The binder in this study covers a mixed surface of helices, strands and loops on a two-component response regulator from Clostridioides difficile. Aromatic and aliphatic side chains lie there among lysines, an arginine and several acidic residues.

Target sequence: MAFRVKAHLRRLSYFSDAQNESKNLNNNEEKIISFGPYILNESRAELIKDGKSIGLSAKELKILSLFAHNQNQIISKEKLWDKVWGEDYVGFDNTIMVHIRKIREKLEDNPSKPEYILTIKGLGYKLAVKED

The starting design is a 71-residue minibinder: NIIIYKIIITLIKLIILIISFKKFLYKKIHRHGGGEEEEEEEEEEENQAQMYYYLFDKYLNKLKSLIKQLQ

Modelled complex:
Amino acid sequence: MAFRVKAHLRRLSYFSDAQNESKNLNNNEEKIISFGPYILNESRAELIKDGKSIGLSAKELKILSLFAHNQNQIISKEKLWDKVWGEDYVGFDNTIMVHIRKIREKLEDNPSKPEYILTIKGLGYKLAVKED
Amino acid sequence: NIIIYKIIITLIKLIILIISFKKFLYKKIHRHGGGEEEEEEEEEEENQAQMYYYLFDKYLNKLKSLIKQLQ
């Protein structure tokens, strides 16, 4: 309970700073989306976790953005592939499984027991967040 | 001949996919453990195996279509 309150307060502080920066510059170029206790800055390819920014690769950003815009919905593995990889490339290290693991290492407190990016066996993946 | 070029590229992609699939199968067979971590890995492996089947079918169909264009 105390950890959630602290995480929430840190998230609110980040939102306040981002809003103040936008006001001062009259700048609407930053694209920010929140999910659970996290903030995704799509403009900077950064994940804000516990008040700290963590950089994302281009592929990680595309995947996490897709989940953040479709919270609590199952995204099929075929749709995820087609949206993020598009037409043709496969490589040894360019699989959905590999990139989901990389995102979990940055997002989850325990990547081996994810709470947010969930695998739905036989179907795909879901970003699960508590609805309040 | 551009169609032959496209066929060669598609074959190379299929070979890469086969090599990747062999590595995936080797890891799956030699997986250690039990408990919740093994269960999560099994779910991920199921999704990934289905993706290999999807991509194999996709590339094989593309190859068939290209071959028909030569005929």

Every structure and change in binding described here is a computational prediction, not an experimental observation. Each candidate carries one edit and is compared with the parent, the best design up to that point. The first parent is the starting design, which cannot be placed on the target with confidence.

What happens when K62E reverses a charge in the binder's second helix?

Result: The candidate ranks worse. Neither the lysine nor the glutamate version has a reliable position on the target, so contacts cannot explain the drop. The parent keeps Lys62.

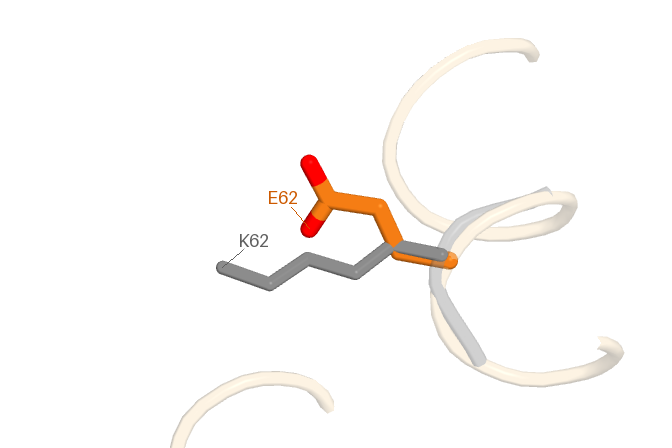
The K62E edit, with the old side chain in gray and the new one in orange; target residues, blue in these close-ups, are too distant to be drawn here. Here and below, any dashes link polar atoms that lie close in one sampled model; a bond that most other predictions lack is treated as absent in the text.

How does the design fare with E44A, which trims a glutamate in the same helix to alanine?

Result: It ranks about the same, and the edit is not kept. The binder's placement is uncertain before and after, so the tie says little about what its Glu44 could do in a formed interface.

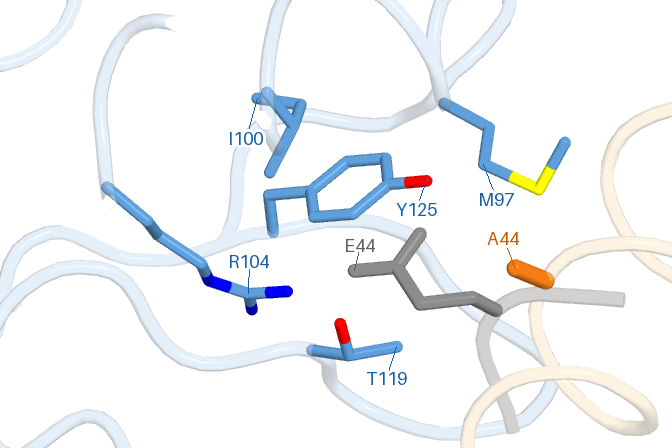
E44A, shown with target Met97, Ile100, Arg104, Thr119 and Tyr125.

What does Q50P do, putting proline in place of a second-helix glutamine?

Result: The ranking is essentially unchanged, and the parent stays. Proline usually disrupts a helix, but neither version docks convincingly, so there may be little interface to disturb.

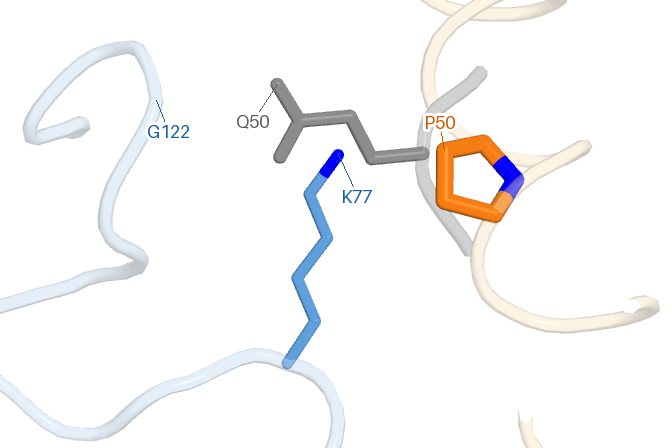
Q50P beside target Lys77 and Gly122.

Where does M51Y rank, with the next residue changed from methionine to tyrosine?

Result: It ranks worse and is dropped. A flexible side chain gives way to a bulky ring, but with no dependable placement for either design, the loss cannot be traced to a contact.

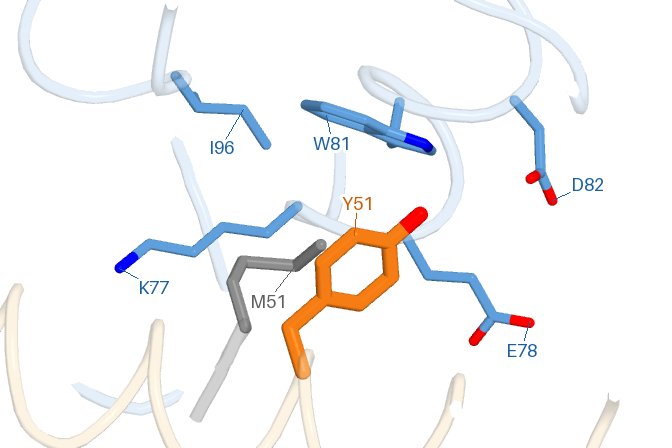
M51Y among target Lys77, Glu78, Trp81, Asp82 and Ile96.

What about Q50H, which exchanges the amide of binder Gln50 for a histidine ring?

Result: This candidate ranks about level with the parent and is not kept. Both residues are polar, and neither gives this design a well-defined position on the target.

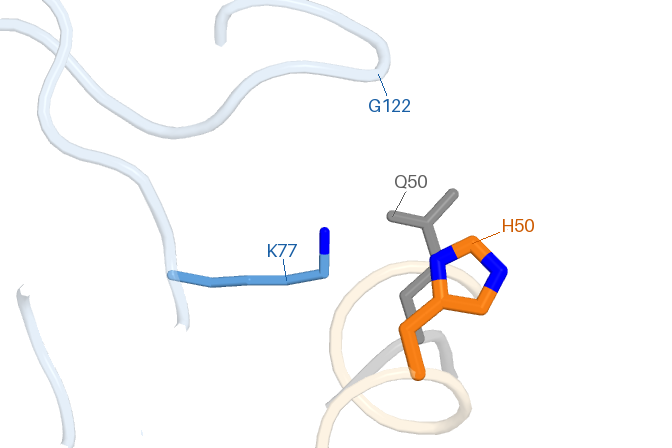
Q50H with target Lys77 and Gly122.

What follows from E43A, an alanine within the glutamate run of the second helix?

Result: The candidate ranks far better and becomes the parent. Where the Glu43 design had no reliable placement, the binder now settles onto the target, with its Ala43 against target Lys121. A glutamate might seem the natural partner for a lysine, but the helix probably approaches so closely here that a methyl group fits better. Alanine also favors helix formation and eases repulsion among neighboring glutamates, which may help.

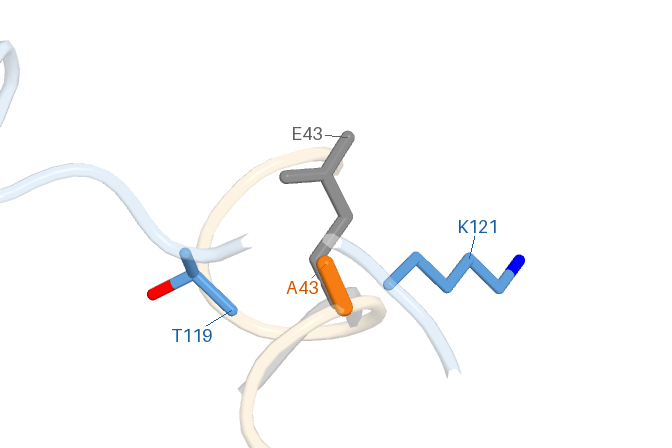
E43A next to target Thr119 and Lys121.

With Ala43 carried forward, how does the charge reversal K58E compare?

Result: It ranks far worse. In the parent, Lys58, farther along the second helix, forms a salt bridge with target Asp82. With glutamate there, the binder no longer docks reliably, plausibly because an attraction has become a repulsion between acids. The binder keeps Lys58.

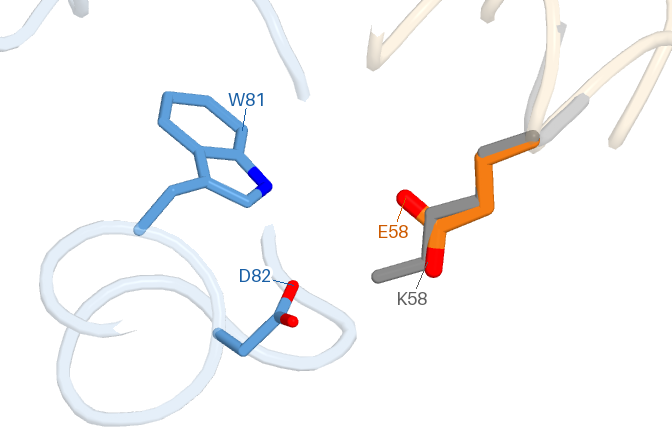
K58E, overlaid on the parent's pose, with target Trp81 and Asp82.

What is the effect of Y59I, which turns the adjacent tyrosine into isoleucine?

Result: The candidate ranks far worse and is set aside. Binder Tyr59 only grazes target Trp81, Asp88 and Val90, yet the isoleucine version has no convincing placement. Such light contacts do not explain so large a loss, although a beta-branched residue may suit the helix less well.

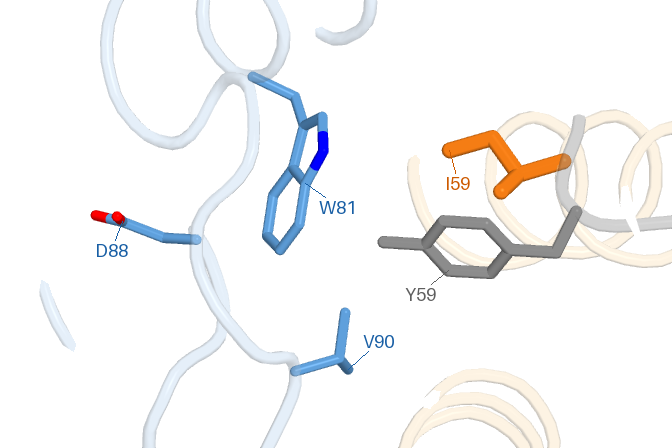
Y59I, overlaid on the parent's pose, with target Trp81, Asp88 and Val90.

How does Q50H fare when made in the parent that carries Ala43?

Result: This time it ranks far worse, so glutamine stays. Binder Gln50 hydrogen-bonds to target Lys77 and lies against both that lysine and target Gly122. Histidine retains only the packing with Lys77. Elsewhere, binder Glu46 gains a salt bridge to target Lys121 and contact with Gly122, while binder Gln48 loses touch with target Met97.

The rigid ring probably cannot reproduce the reach and geometry of the amide. The earlier tie suggests that this matters only once there is an interface to lose.

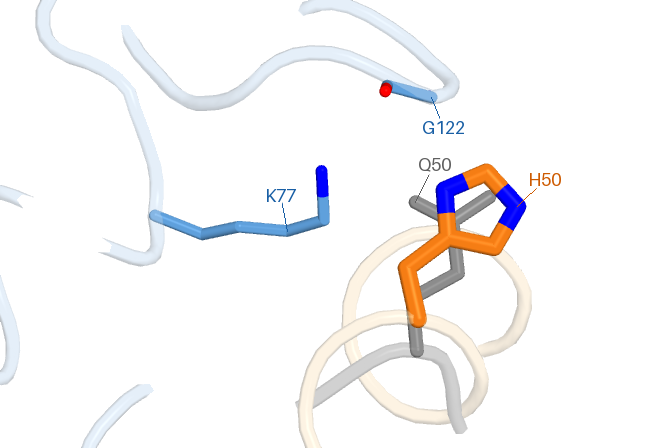
Q50H in the Ala43 design, with target Lys77 and Gly122.

What comes of Y52W, which enlarges an aromatic side chain on the second helix?

Result: The design ranks far worse, and the parent is retained. Binder Tyr52 makes only glancing contact with target Thr95, and with tryptophan the binder's position becomes uncertain. The larger ring may not fit, or the hydroxyl may be missed, but the contacts do not settle the matter.

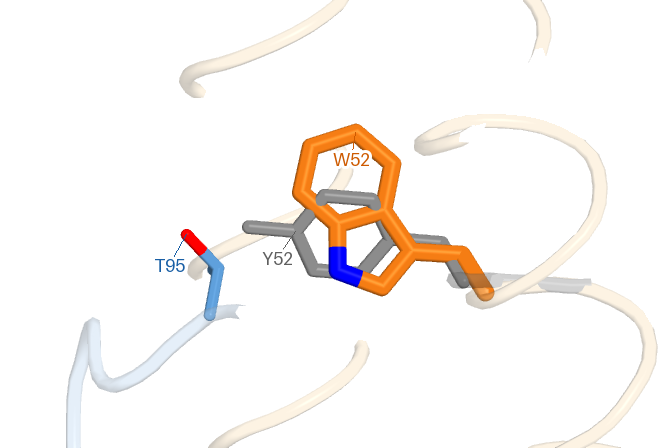
Y52W near target Thr95.

How does N47L rank, replacing a second-helix asparagine with a nonpolar residue of similar size?

Result: It ranks far worse and is not carried forward. Binder Asn47 rests against target Lys77 and hydrogen-bonds to the target backbone at Ile120, Gly122 and Gly124. Leucine touches target Lys77, Gly122, Leu123, Gly124 and Tyr125, but its side chain cannot form those bonds. Binder Gln48 gains a hydrogen bond to the backbone of target Met97, while contact is lost between binder Glu46 and target Lys121, and between binder Met51 and target Glu78.

The likely lesson is that exposed backbone needs a polar partner, and filling the space is no substitute.

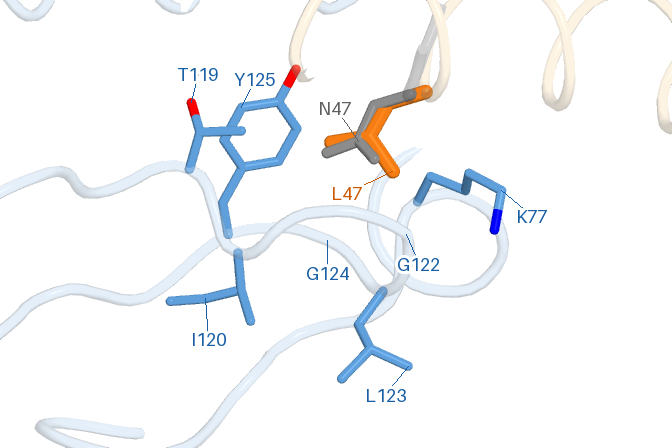
N47L with target Lys77, Thr119, Ile120, Gly122, Leu123, Gly124 and Tyr125.

What happens with E40W, a change from glutamate to tryptophan early in the second helix?

Result: The candidate ranks about the same. Binder Glu40 forms a salt bridge with target Arg104 and a hydrogen bond with target Thr119. Tryptophan instead leans on target Ser112 and hydrogen-bonds to its backbone. One set of contacts appears to offset the other, and the parent keeps Glu40.

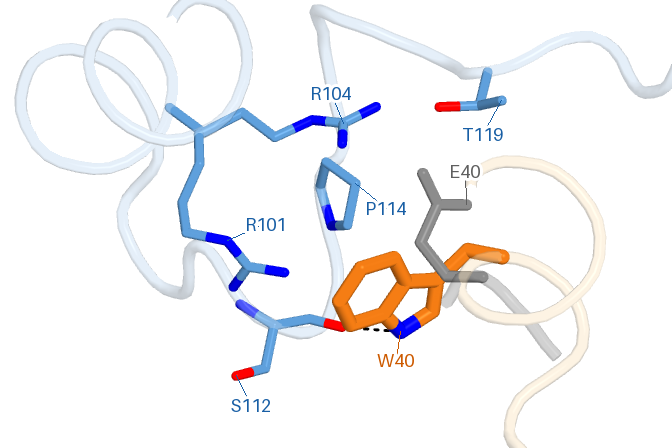
E40W with target Arg101, Arg104, Ser112, Pro114 and Thr119.

Where does Q48M leave the design, with methionine replacing a glutamine in the middle of that helix?

Result: It ranks far worse, and the edit is discarded. Binder Gln48 sits against target Thr95 and Met97, whereas methionine keeps only the Met97 contact and the binder shifts on the target. The polar amide may help set the helix's position in a way that a nonpolar chain of similar length cannot.

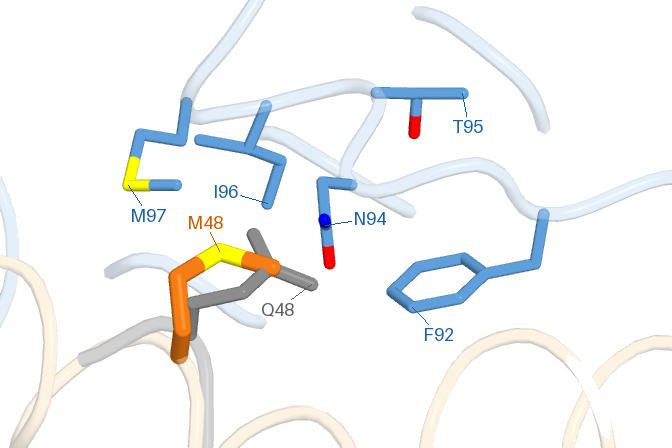
Q48M with target Phe92, Asn94, Thr95, Ile96 and Met97.

How does the binder respond to N47K, which gives position 47 a long, positively charged side chain?

Result: This candidate ranks far worse, so asparagine remains. The parent's bonds to the backbone of target Ile120, Gly122 and Gly124 give way to a binder with no reliable placement. Lysine cannot accept hydrogen bonds through its charged side chain, and it would sit near the like charge of target Lys77. Taken with leucine, this points to a need for a short amide.

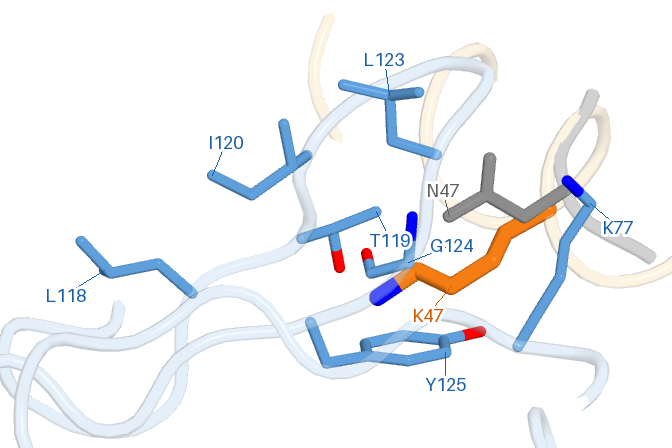
N47K, overlaid on the parent's pose, with target residues including Lys77, Ile120, Leu123 and Gly124.

What does M51L bring, exchanging one hydrophobic side chain for another?

Result: The candidate ranks better and becomes the parent. Binder Met51 contacts target Lys77, Glu78, Trp81 and Ile96, and leucine keeps all but Glu78. The binder's first helix also gains contacts: Lys13 meets target Val90, Ile16 meets target Phe92, and Ser20 hydrogen-bonds to target Asn94.

Compact leucine may fit this hydrophobic patch in a way that seats both helices better. That reading also agrees with the earlier loss for bulky tyrosine.

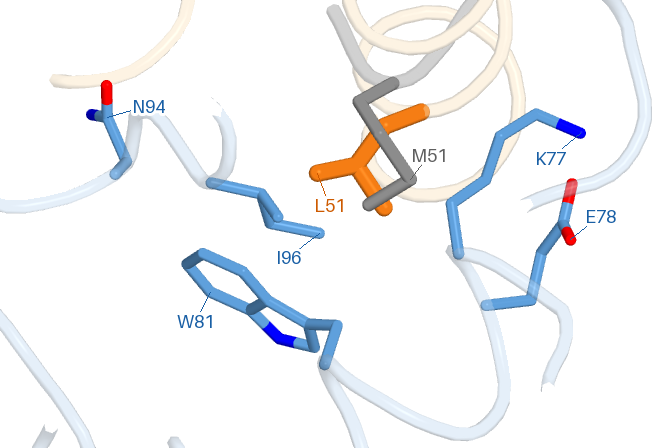
M51L among target Lys77, Glu78, Trp81, Asn94 and Ile96.

With Leu51 in place, what is the outcome of changing alanine to lysine in A43K?

Result: It ranks far worse, and alanine stays. Binder Ala43 nestles against target Lys121, but Lys43 finds no consistent partner. Binder Ser20 loses its hydrogen bond to target Asn94, and binder Gln48 loses both its bond to that residue's backbone and its contact with target Thr95. Charge repulsion may contribute, but because glutamate also does poorly here, size is the simpler explanation.

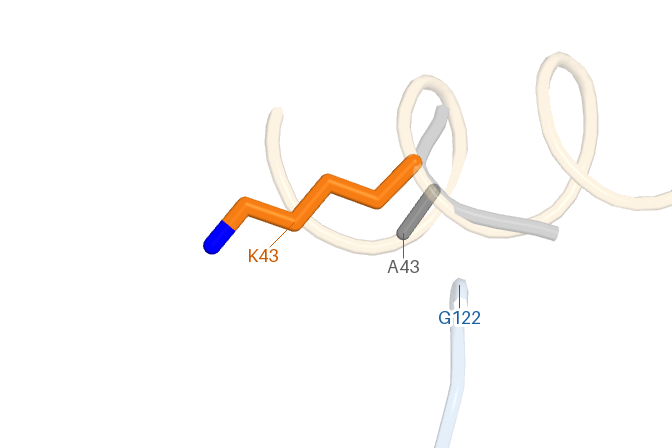
A43K, with the parent overlaid on the candidate's pose, near target Gly122.

What does L51G do by removing the side chain at binder position 51?

Result: The candidate ranks far worse and is not kept. The packing of Leu51 against target Lys77, Trp81 and Ile96 is gone, and the binder can no longer be placed with confidence. Glycine probably leaves the hydrophobic patch uncovered and loosens the helix as well.

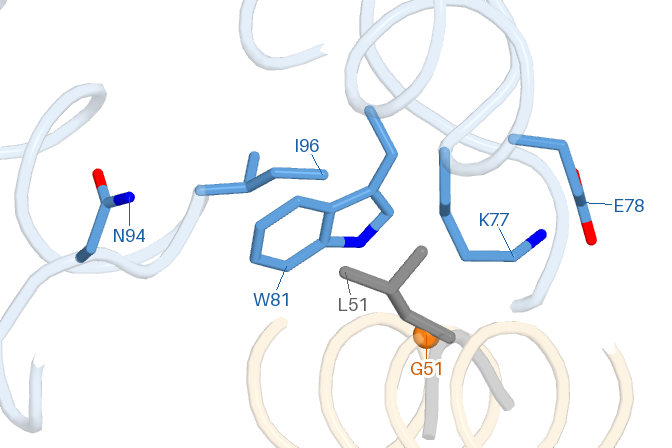
L51G with target Lys77, Glu78, Trp81, Asn94 and Ile96.

The best design overall carries E43A and M51L. It ranks far better than the starting design, and its interface is predicted with confidence.

Final sequence: NIIIYKIIITLIKLIILIISFKKFLYKKIHRHGGGEEEEEEEAEEENQAQLYYYLFDKYLNKLKSLIKQLQ

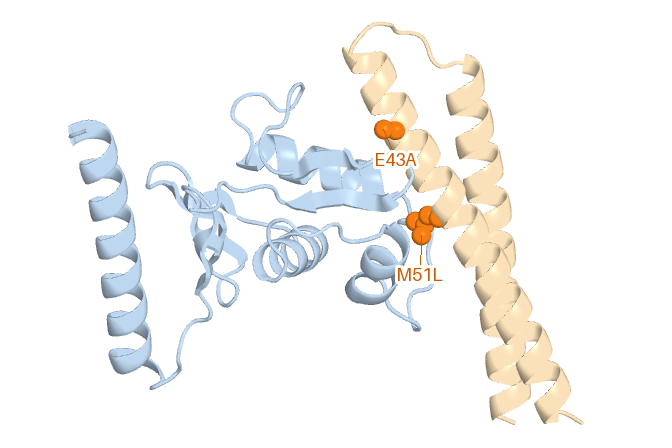
The final complex, with the target in pale blue, the binder in pale orange and the side chains changed by E43A and M51L as orange spheres.

Against this target, the predictions favor an interface carried mainly by the binder's second helix. Position 43 wants a small residue such as alanine against target Lys121, and position 51 a medium-sized aliphatic one such as leucine against target Lys77, Trp81 and Ile96. Amides are favored between them: binder Asn47 for the target backbone at Ile120 and Gly122 to Gly124, binder Gln48 for the target backbone at Asn94 and Ile96, and binder Gln50 for target Lys77. Position 58 favors a positive charge, which pairs with target Asp82 and Glu87 in the final design. Tyrosine is preferred over the alternatives tried at position 59 and at position 52, where it ends up hydrogen-bonded to target Asn94.

Other modelled contacts are less well tested. Binder Glu40 and Glu44 both pair with target Arg104, but the former tolerates tryptophan and the latter is edited only in a design with no settled placement. No edit probes the first helix, which lies along the target loop around Phe92, or the contacts of binder Glu36, Glu46 and Tyr54.

The predictions argue against long charged side chains at binder position 43, glycine or a bulky ring at 51, an acid at 58, and trading the amides at 47, 48 and 50 for side chains that cannot reproduce their hydrogen bonds.